Reading an antibody interface, one variant at a time

A tryptophan flanked by aspartates marks a largely helical site on our target, a YozE SAM-like domain-containing protein from Sphingomonadales. The binder is an antibody Fv. Every structure and binding outcome here comes from computation, not measurement.

Target sequence: MPDTNDPESYLRKREPFGRWLIAQRDRGDWVDDLANAARGDRTFPKDGDPEAVRAHLRAQQADGDVFQAVDDAETDWLSY

Starting design: VH: QVQLVQSGAEVKKPGASVKVSCKASGYTGNPYSIHWVRQAPGQGLEWMGRINEDDGGTKYAPRLQDRVTMTRDTSTSTVYMELSSLRSEDTAVYYCARQVYSIIHFGSGLDYWGQGTTVTVSS VL: DVVMTQSPLSLPVTLGQPASISCKSSQSLVYHDGIIRLNWFQQRPGQSPRRLIYKLSNRDSGVPDRFSGSGSGTDFTLKISRVEAEDVGVYYCMQHYKSPITFGQGTRLEIK

Co-folded model of the target and the binder:
């Protein structure tokens, strides 16, 4: 996991955000709902970063509340 | 066009088990879970648990977790709820209800309900 | 468990008049900046429950605009601006914020 006091932690490869997101289950928060929806979406950008996911959701005219789940997921993914 | 069709009424004796089916039809393209909710005569609604249709993952109400089992058959889009060690207080109408996972209607649940299955437990 | 308490449990209303049903939760249902996973259901006599409102205030398709939901933190209200004969039934609030899902006891709406 990245260490915020270790400058080399930024060089470590992190699983793509889209792929990490669709693997989320049973967290007990609304990221679960987003992950469940994403697993059923054949066009979901599994190799995308958070902005690619946001762009995808905007293109599908997602409910604005979904982006709060993306923000939460991104925060957790960056600390992963 | 989405429909949840449940199996017919059951009459059981105390100590027996019952298995109720819920078949989903009318494809929506979204992943979903099937929840089970029961209603004793003249009473309110009690959540029993849910099963994810995609991976079969379950979560049960703590009060019932030692007696309830939910399974699914993906080839027929059918979910089953089995309740064991039946007691007279298990007499109720048992409903299945869908939670769809949609980015368009994010955070919603239990939008479609089955017609209900009456289970009567009597000596 | 999150306890959902409805009032009144019985609500006789004159046709054409407004109705208001209260639902209170034992803990806050607010997730982050404003998502409230509170739903309202209608159960007409002899029928399955039907969802009316999801996420506090969103009406389902086909639900008349005389139905509205509102509230904050722990206090929620379903309003019917002008009761019609078809509105007879039992109304339930439900929280989907924490497991297990829990319902209010129900409010039976009747025409006087």

H: and L: mark the antibody's heavy and light chains, each numbered sequentially; target residues have no prefix. At the start, CDR-H3 sets H:Ile103 and H:Phe106 against the target's helices, CDR-L1 meets Trp30, and salt bridges surround them. Each variant is built on the running best and compared with it.

Q: What happens with H:p.Pro31Asn in CDR-H1 and H:p.Phe106Tyr in CDR-H3?

A: A large predicted loss. Originally H:Pro31 rests on Gly40, while H:Phe106 nestles among residues including Trp30, Leu34, Val66 and Ala69. An added hydroxyl may suit this greasy patch poorly, but the variant cannot be placed reliably, and either mutation could be responsible.

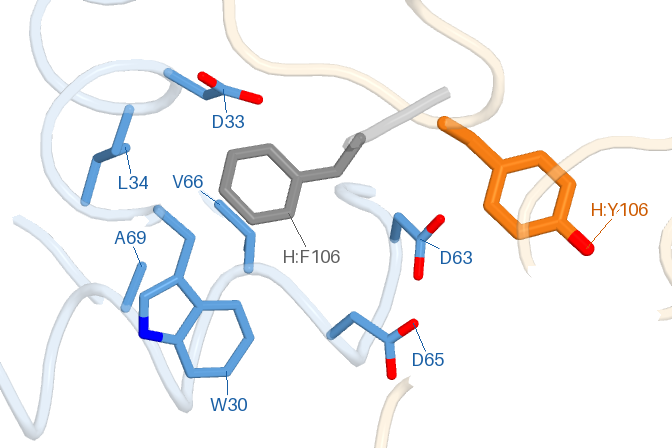
H:p.Phe106Tyr is overlaid on the earlier pose, with the old side chain gray, the new one orange and target residues, including Trp30, Leu34 and Val66, blue. Only one of the repeated predictions is pictured each time, with dashes for its possible hydrogen bonds; the discussion ignores those that don't recur across predictions.

Q: How about H:p.Phe106Met with L:p.Asp33Leu in CDR-L1?

A: Computed binding goes down. Methionine keeps Asp33, Leu34 and Val66 but loses Trp30, Asp63, Asp65 and Ala69, suggesting that a thin chain covers less than a ring. The light-chain mutation also removes a glancing contact with Gln68.

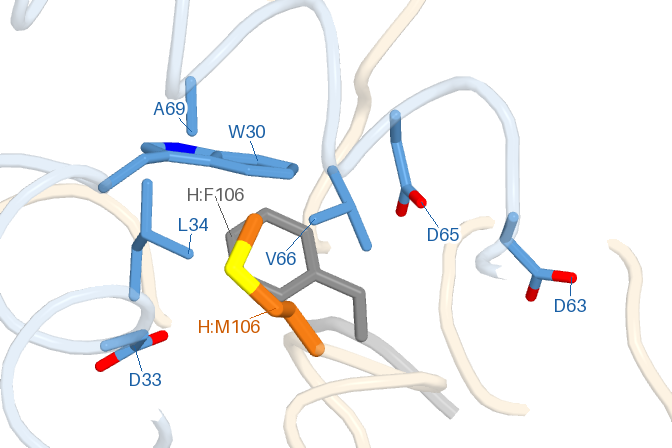
H:p.Phe106Met is shown among Trp30, Leu34, Val66 and Ala69.

Q: What does L:p.Tyr97Phe in CDR-L3 do alone?

A: It is predicted to weaken binding greatly. L:Tyr97 has no consistent target partner, and the variant's placement is uncertain, so contacts do not explain this.

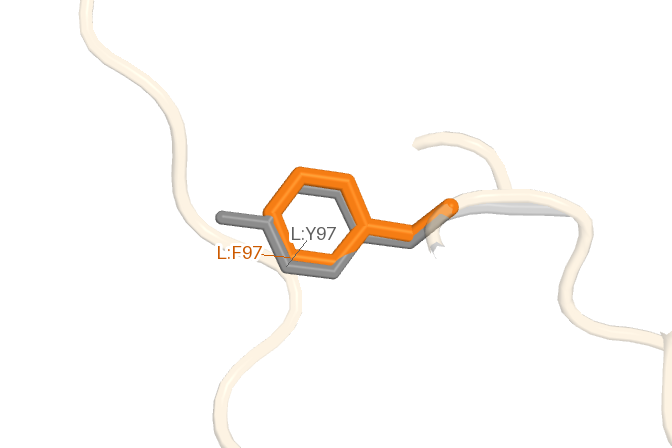
L:p.Tyr97Phe is overlaid on the earlier pose, with no target residue near enough to draw.

Q: What follows from H:p.Gly107Tyr in CDR-H3 and L:p.Tyr31Phe in CDR-L1?

A: The pair is computed to be strongly unfavorable. L:Tyr31 lies against Asp29 and Trp30 and hydrogen-bonds to Asp72, a bond phenylalanine's side chain cannot make. H:Gly107 grazes Asp33, where a ring might crowd. Without a dependable model of the complex, both explanations are tentative.

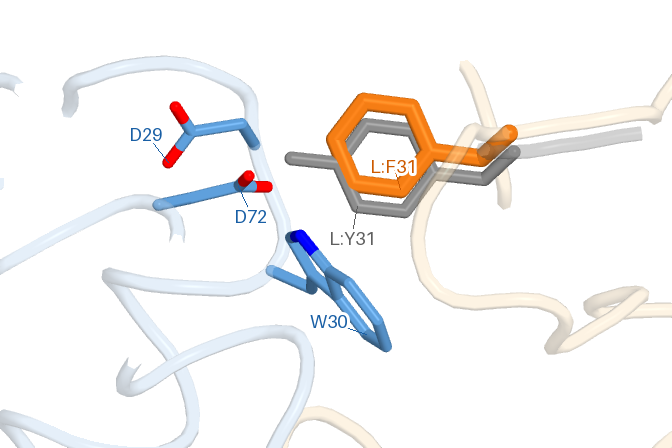
L:p.Tyr31Phe is superimposed on the earlier pose beside Asp29, Trp30 and Asp72.

Q: What if CDR-L1 takes L:p.His32Gly and L:p.Ile35Val?

A: This is expected to hurt. Glycine lacks the histidine side chain that hydrogen-bonds to Asp72, and valine shortens a residue lying against Trp30 and Asp65. Lost reach is plausible, though no trustworthy arrangement emerges.

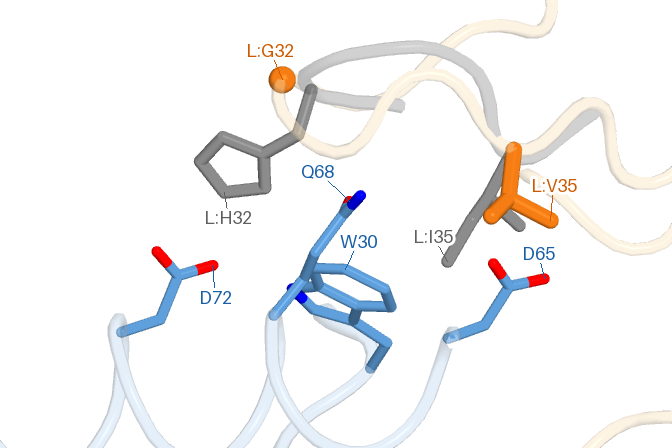
L:p.His32Gly and L:p.Ile35Val are overlaid on the earlier pose near Trp30, Asp65 and Asp72.

Q: And L:p.Tyr31Asn with L:p.Ile35Phe?

A: Computed binding is about level, so the start remains the running best. L:Asn31 only skims Asp29 and Trp30 and loses the Asp72 bond, while L:Phe35 keeps Trp30 and Asp65. The larger residue may offset the smaller.

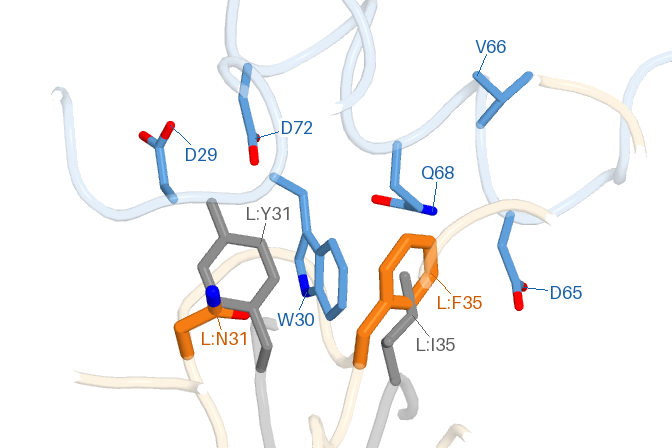
L:p.Tyr31Asn and L:p.Ile35Phe appear with Asp29, Trp30, Asp65 and Asp72.

Q: How does H:p.Pro31Asn fare alongside L:p.Ile35Leu?

A: Predicted binding falls sharply. The original residues meet Gly40 on the heavy side and Trp30 and Asp65 on the light; the new contacts cannot be assigned. Proline's rigid backbone may help shape CDR-H1, but this pair cannot establish that.

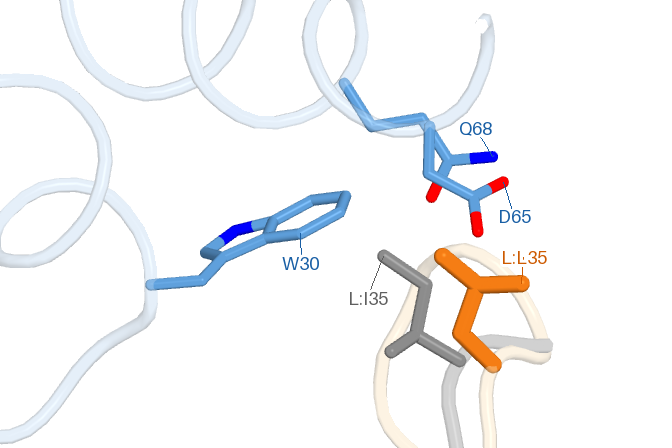
L:p.Ile35Leu is superimposed on the earlier pose near Trp30, Asp65 and Gln68.

Q: What about L:p.Asp33Asn together with L:p.Tyr97Phe?

A: A predicted gain, and both mutations enter the running best. L:Asn33 settles against Gln68, which the aspartate only grazed, and L:Phe97 brushes Gly28. Since L:p.Tyr97Phe alone is a large predicted loss, the asparagine makes the difference here, perhaps by removing a negative charge near an acidic surface.

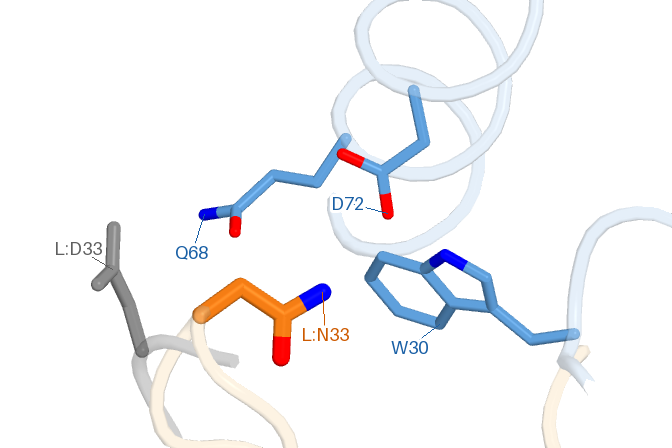
L:p.Asp33Asn is shown with Trp30, Gln68 and Asp72.

Q: What comes of H:p.Gly29Met in CDR-H1 with L:p.Ile35Leu?

A: The prediction hardly moves, and neither is kept. A faint contact with Gly40 disappears, and L:Leu35 retains Trp30 without Asp65. This light-chain position seems to tolerate some hydrophobic variety.

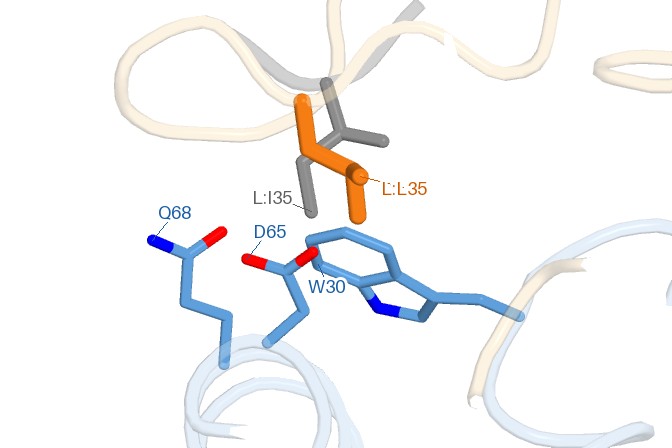
L:p.Ile35Leu appears beside Trp30, Asp65 and Gln68.

Q: What does H:p.Phe106Val do by itself?

A: It is computed to be highly unfavorable. Valine reaches Trp30, Asp33, Leu34 and Val66, but no longer Asp63, Asp65 or Ala69. The backbone hydrogen bond with Asp63 passes from H:Ile103 to H:Ile104, H:Ile103 trades Ala62 for Ala37, and H:Gln99 gains a bond to Asp33. The loop apparently shifts without making up for the missing ring.

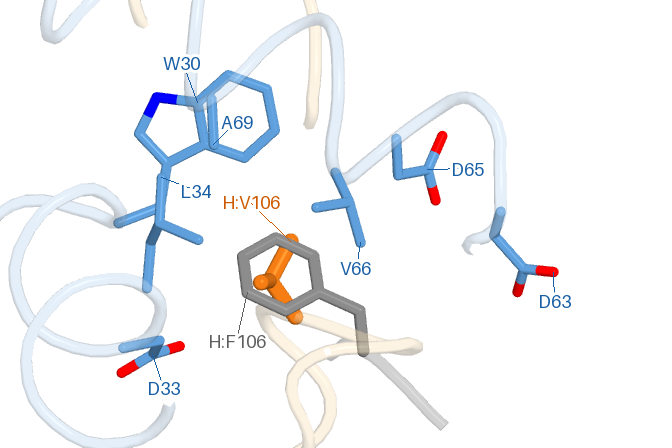
H:p.Phe106Val is shown among Trp30, Leu34, Val66 and Ala69.

Q: Where do L:p.Tyr31Arg and L:p.Arg37Gln, both in CDR-L1, lead?

A: To a large predicted loss. L:Arg31 keeps Trp30 but loses Asp29. L:Arg37 leans on Trp30 and forms a salt bridge with Asp33, whereas neutral glutamine scarcely reaches either. A positive charge elsewhere in the loop seems no substitute.

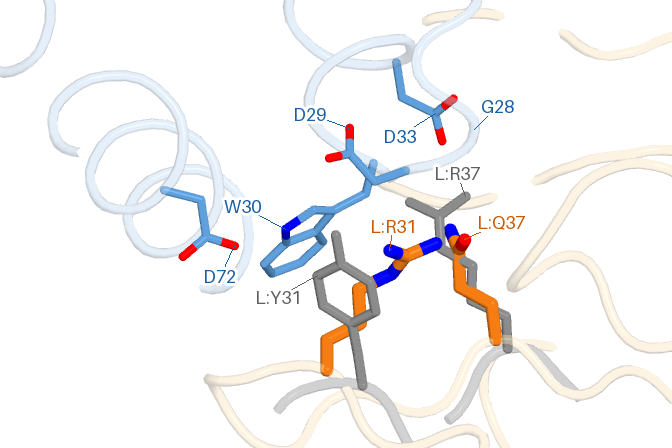
L:p.Tyr31Arg and L:p.Arg37Gln appear with Asp29, Trp30 and Asp33.

Q: How about H:p.Asp54Glu in CDR-H2 with L:p.Arg37Asn?

A: Computed binding drops steeply. H:Asp54 only grazes Arg39 in the running best, and glutamate preserves its charge. Asparagine cannot supply the salt bridge to Asp33, making it the likelier cause, though the modelled complex is too uncertain to tell.

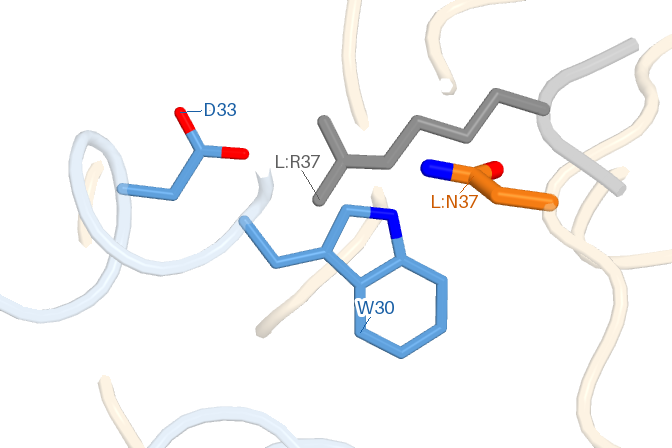
L:p.Arg37Asn is shown beside Trp30 and Asp33.

Q: What if CDR-H3 takes H:p.His105Tyr and H:p.Ser108Arg?

A: This is predicted to strengthen binding greatly, and both join the running best. H:Tyr105 loses histidine's faint contact with Asp63, while H:Arg108 gains one that serine lacked. Elsewhere, L:His32 settles against Asp72 and L:Asn33 hydrogen-bonds to Gln68. Added positive charge may suit the acidic surface, but these modest changes neither fully explain the gain nor separate the mutations.

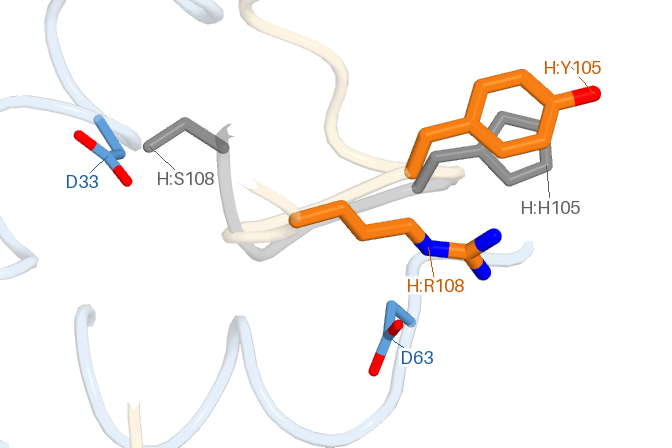
H:p.His105Tyr and H:p.Ser108Arg appear with Asp33 and Asp63.

Q: And H:p.Ile104Thr with the reversal H:p.Tyr105His?

A: Together they are expected to hurt. Threonine keeps light contacts with Gln60, Gln61 and Asp63 but loses Ala62, and H:Ile103 leaves Val66. Neither H:Tyr105 nor H:His105 engages the target consistently here, so the effect may run through loop shape.

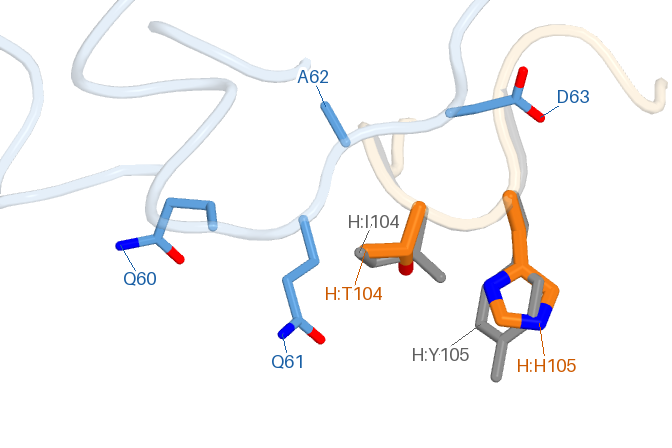
H:p.Ile104Thr and H:p.Tyr105His are shown near Gln60, Gln61, Ala62 and Asp63.

Q: How does H:p.Pro31Thr combine with L:p.Arg37Asn?

A: Computed binding goes down. Where proline rested on Gly40, threonine hydrogen-bonds to the backbones of Asn36 and Gly40. However, L:Asn37 gives up Trp30 and Asp33, and H:Ile103 loses Val66. These losses apparently outweigh the new bonds.

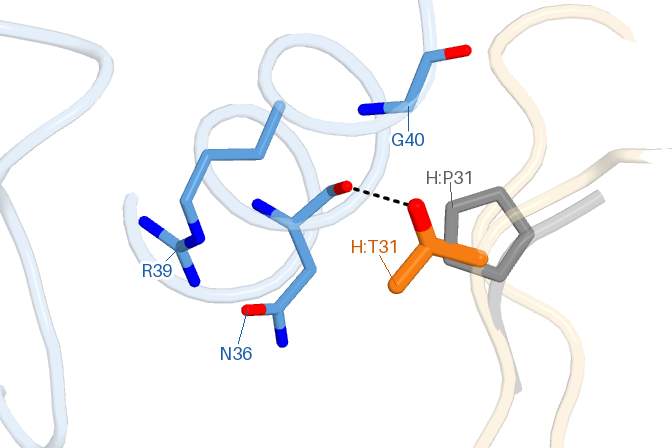
H:p.Pro31Thr appears beside Asn36, Arg39 and Gly40.

Q: What does H:p.Ile103Trp do in CDR-H3?

A: It is computed to be favorable and is carried forward. Tryptophan keeps Leu57, Gln60, Ala62, Val66 and the backbone bond with Asp63, and also reaches Leu34, Ala37, Ala38, Asp41 and Phe44, hydrogen-bonding to Asp41. The indole seems to fill space that isoleucine left open while offering a polar partner, although H:Phe106 loses touch with Asp63.

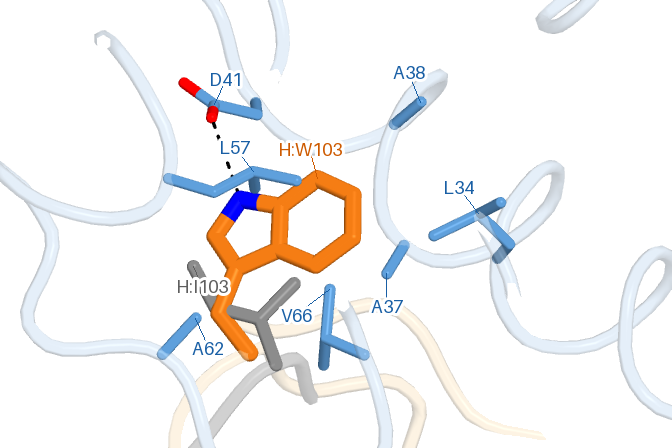
H:p.Ile103Trp is shown among Leu34, Ala37, Asp41, Leu57 and Val66.

Q: What happens with H:p.Pro31Lys and H:p.Ile104Arg?

A: A large predicted loss. H:Lys31 still meets Gly40, and H:Arg104 skims Gln61 and Asp63 but no longer Gln60. H:Tyr101 loses Asp33 while gaining a hydrogen bond to Asn36, and H:Arg108 gains a salt bridge with Asp63. The contacts do not account for so large a drop.

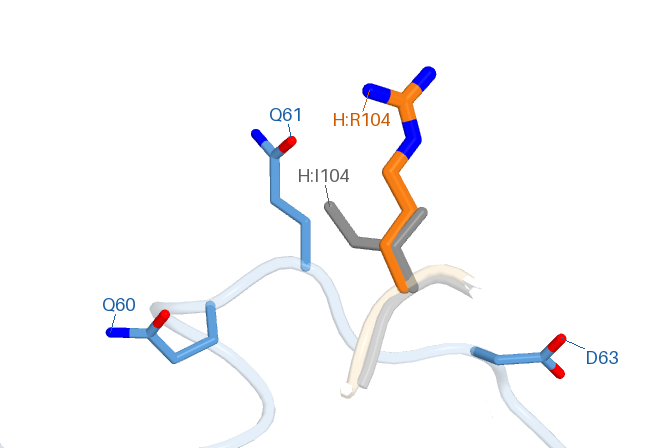
H:p.Ile104Arg appears near Gln60, Gln61 and Asp63.

The best design overall carries L:p.Asp33Asn, L:p.Tyr97Phe, H:p.His105Tyr, H:p.Ser108Arg and H:p.Ile103Trp. It shows a large predicted gain over the start, with a confidently modelled interface.

Final design: VH: QVQLVQSGAEVKKPGASVKVSCKASGYTGNPYSIHWVRQAPGQGLEWMGRINEDDGGTKYAPRLQDRVTMTRDTSTSTVYMELSSLRSEDTAVYYCARQVYSWIYFGRGLDYWGQGTTVTVSS VL: DVVMTQSPLSLPVTLGQPASISCKSSQSLVYHNGIIRLNWFQQRPGQSPRRLIYKLSNRDSGVPDRFSGSGSGTDFTLKISRVEAEDVGVYYCMQHFKSPITFGQGTRLEIK

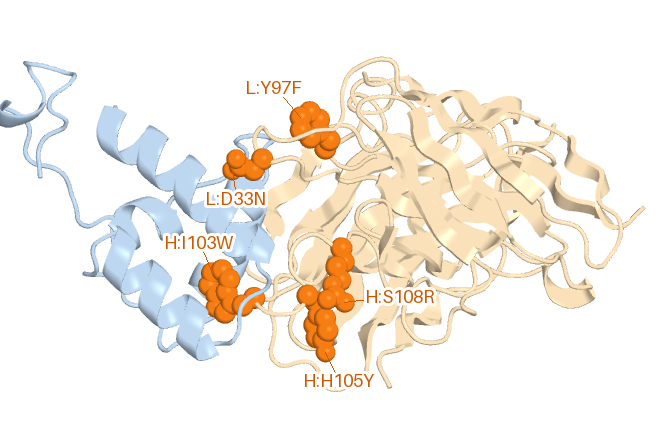
The whole final complex shows the target in pale blue, the binder in pale orange and side chains that differ from the start as orange spheres.

What, then, does this target want? The predictions favor large aromatics in CDR-H3: H:Trp103 between Leu34, Phe44 and Leu57, bonded to Asp41, and H:Phe106 against Leu34, Val66 and Ala69, with H:Tyr101 alongside on Asn36 and Ala37. Trp30 is covered by L:Tyr31 and a hydrophobic residue such as L:Ile35.

Around that core, the favored design matches charges: L:Arg37 with Asp33, L:Lys55 with Asp63 and Asp65, H:Arg50 with Asp26, and H:Asp55 with Arg25. Neutral L:Asn33 hydrogen-bonds to Gln68, and L:His32 to Asp72. H:Tyr105 and H:Arg108 are favored as a pair.

The predictions argue against shrinking H:Phe106 and, on evidence from paired mutations only, against replacing L:Arg37 or H:Pro31. Acidic as the site is, adding positive charge indiscriminately is not expected to help.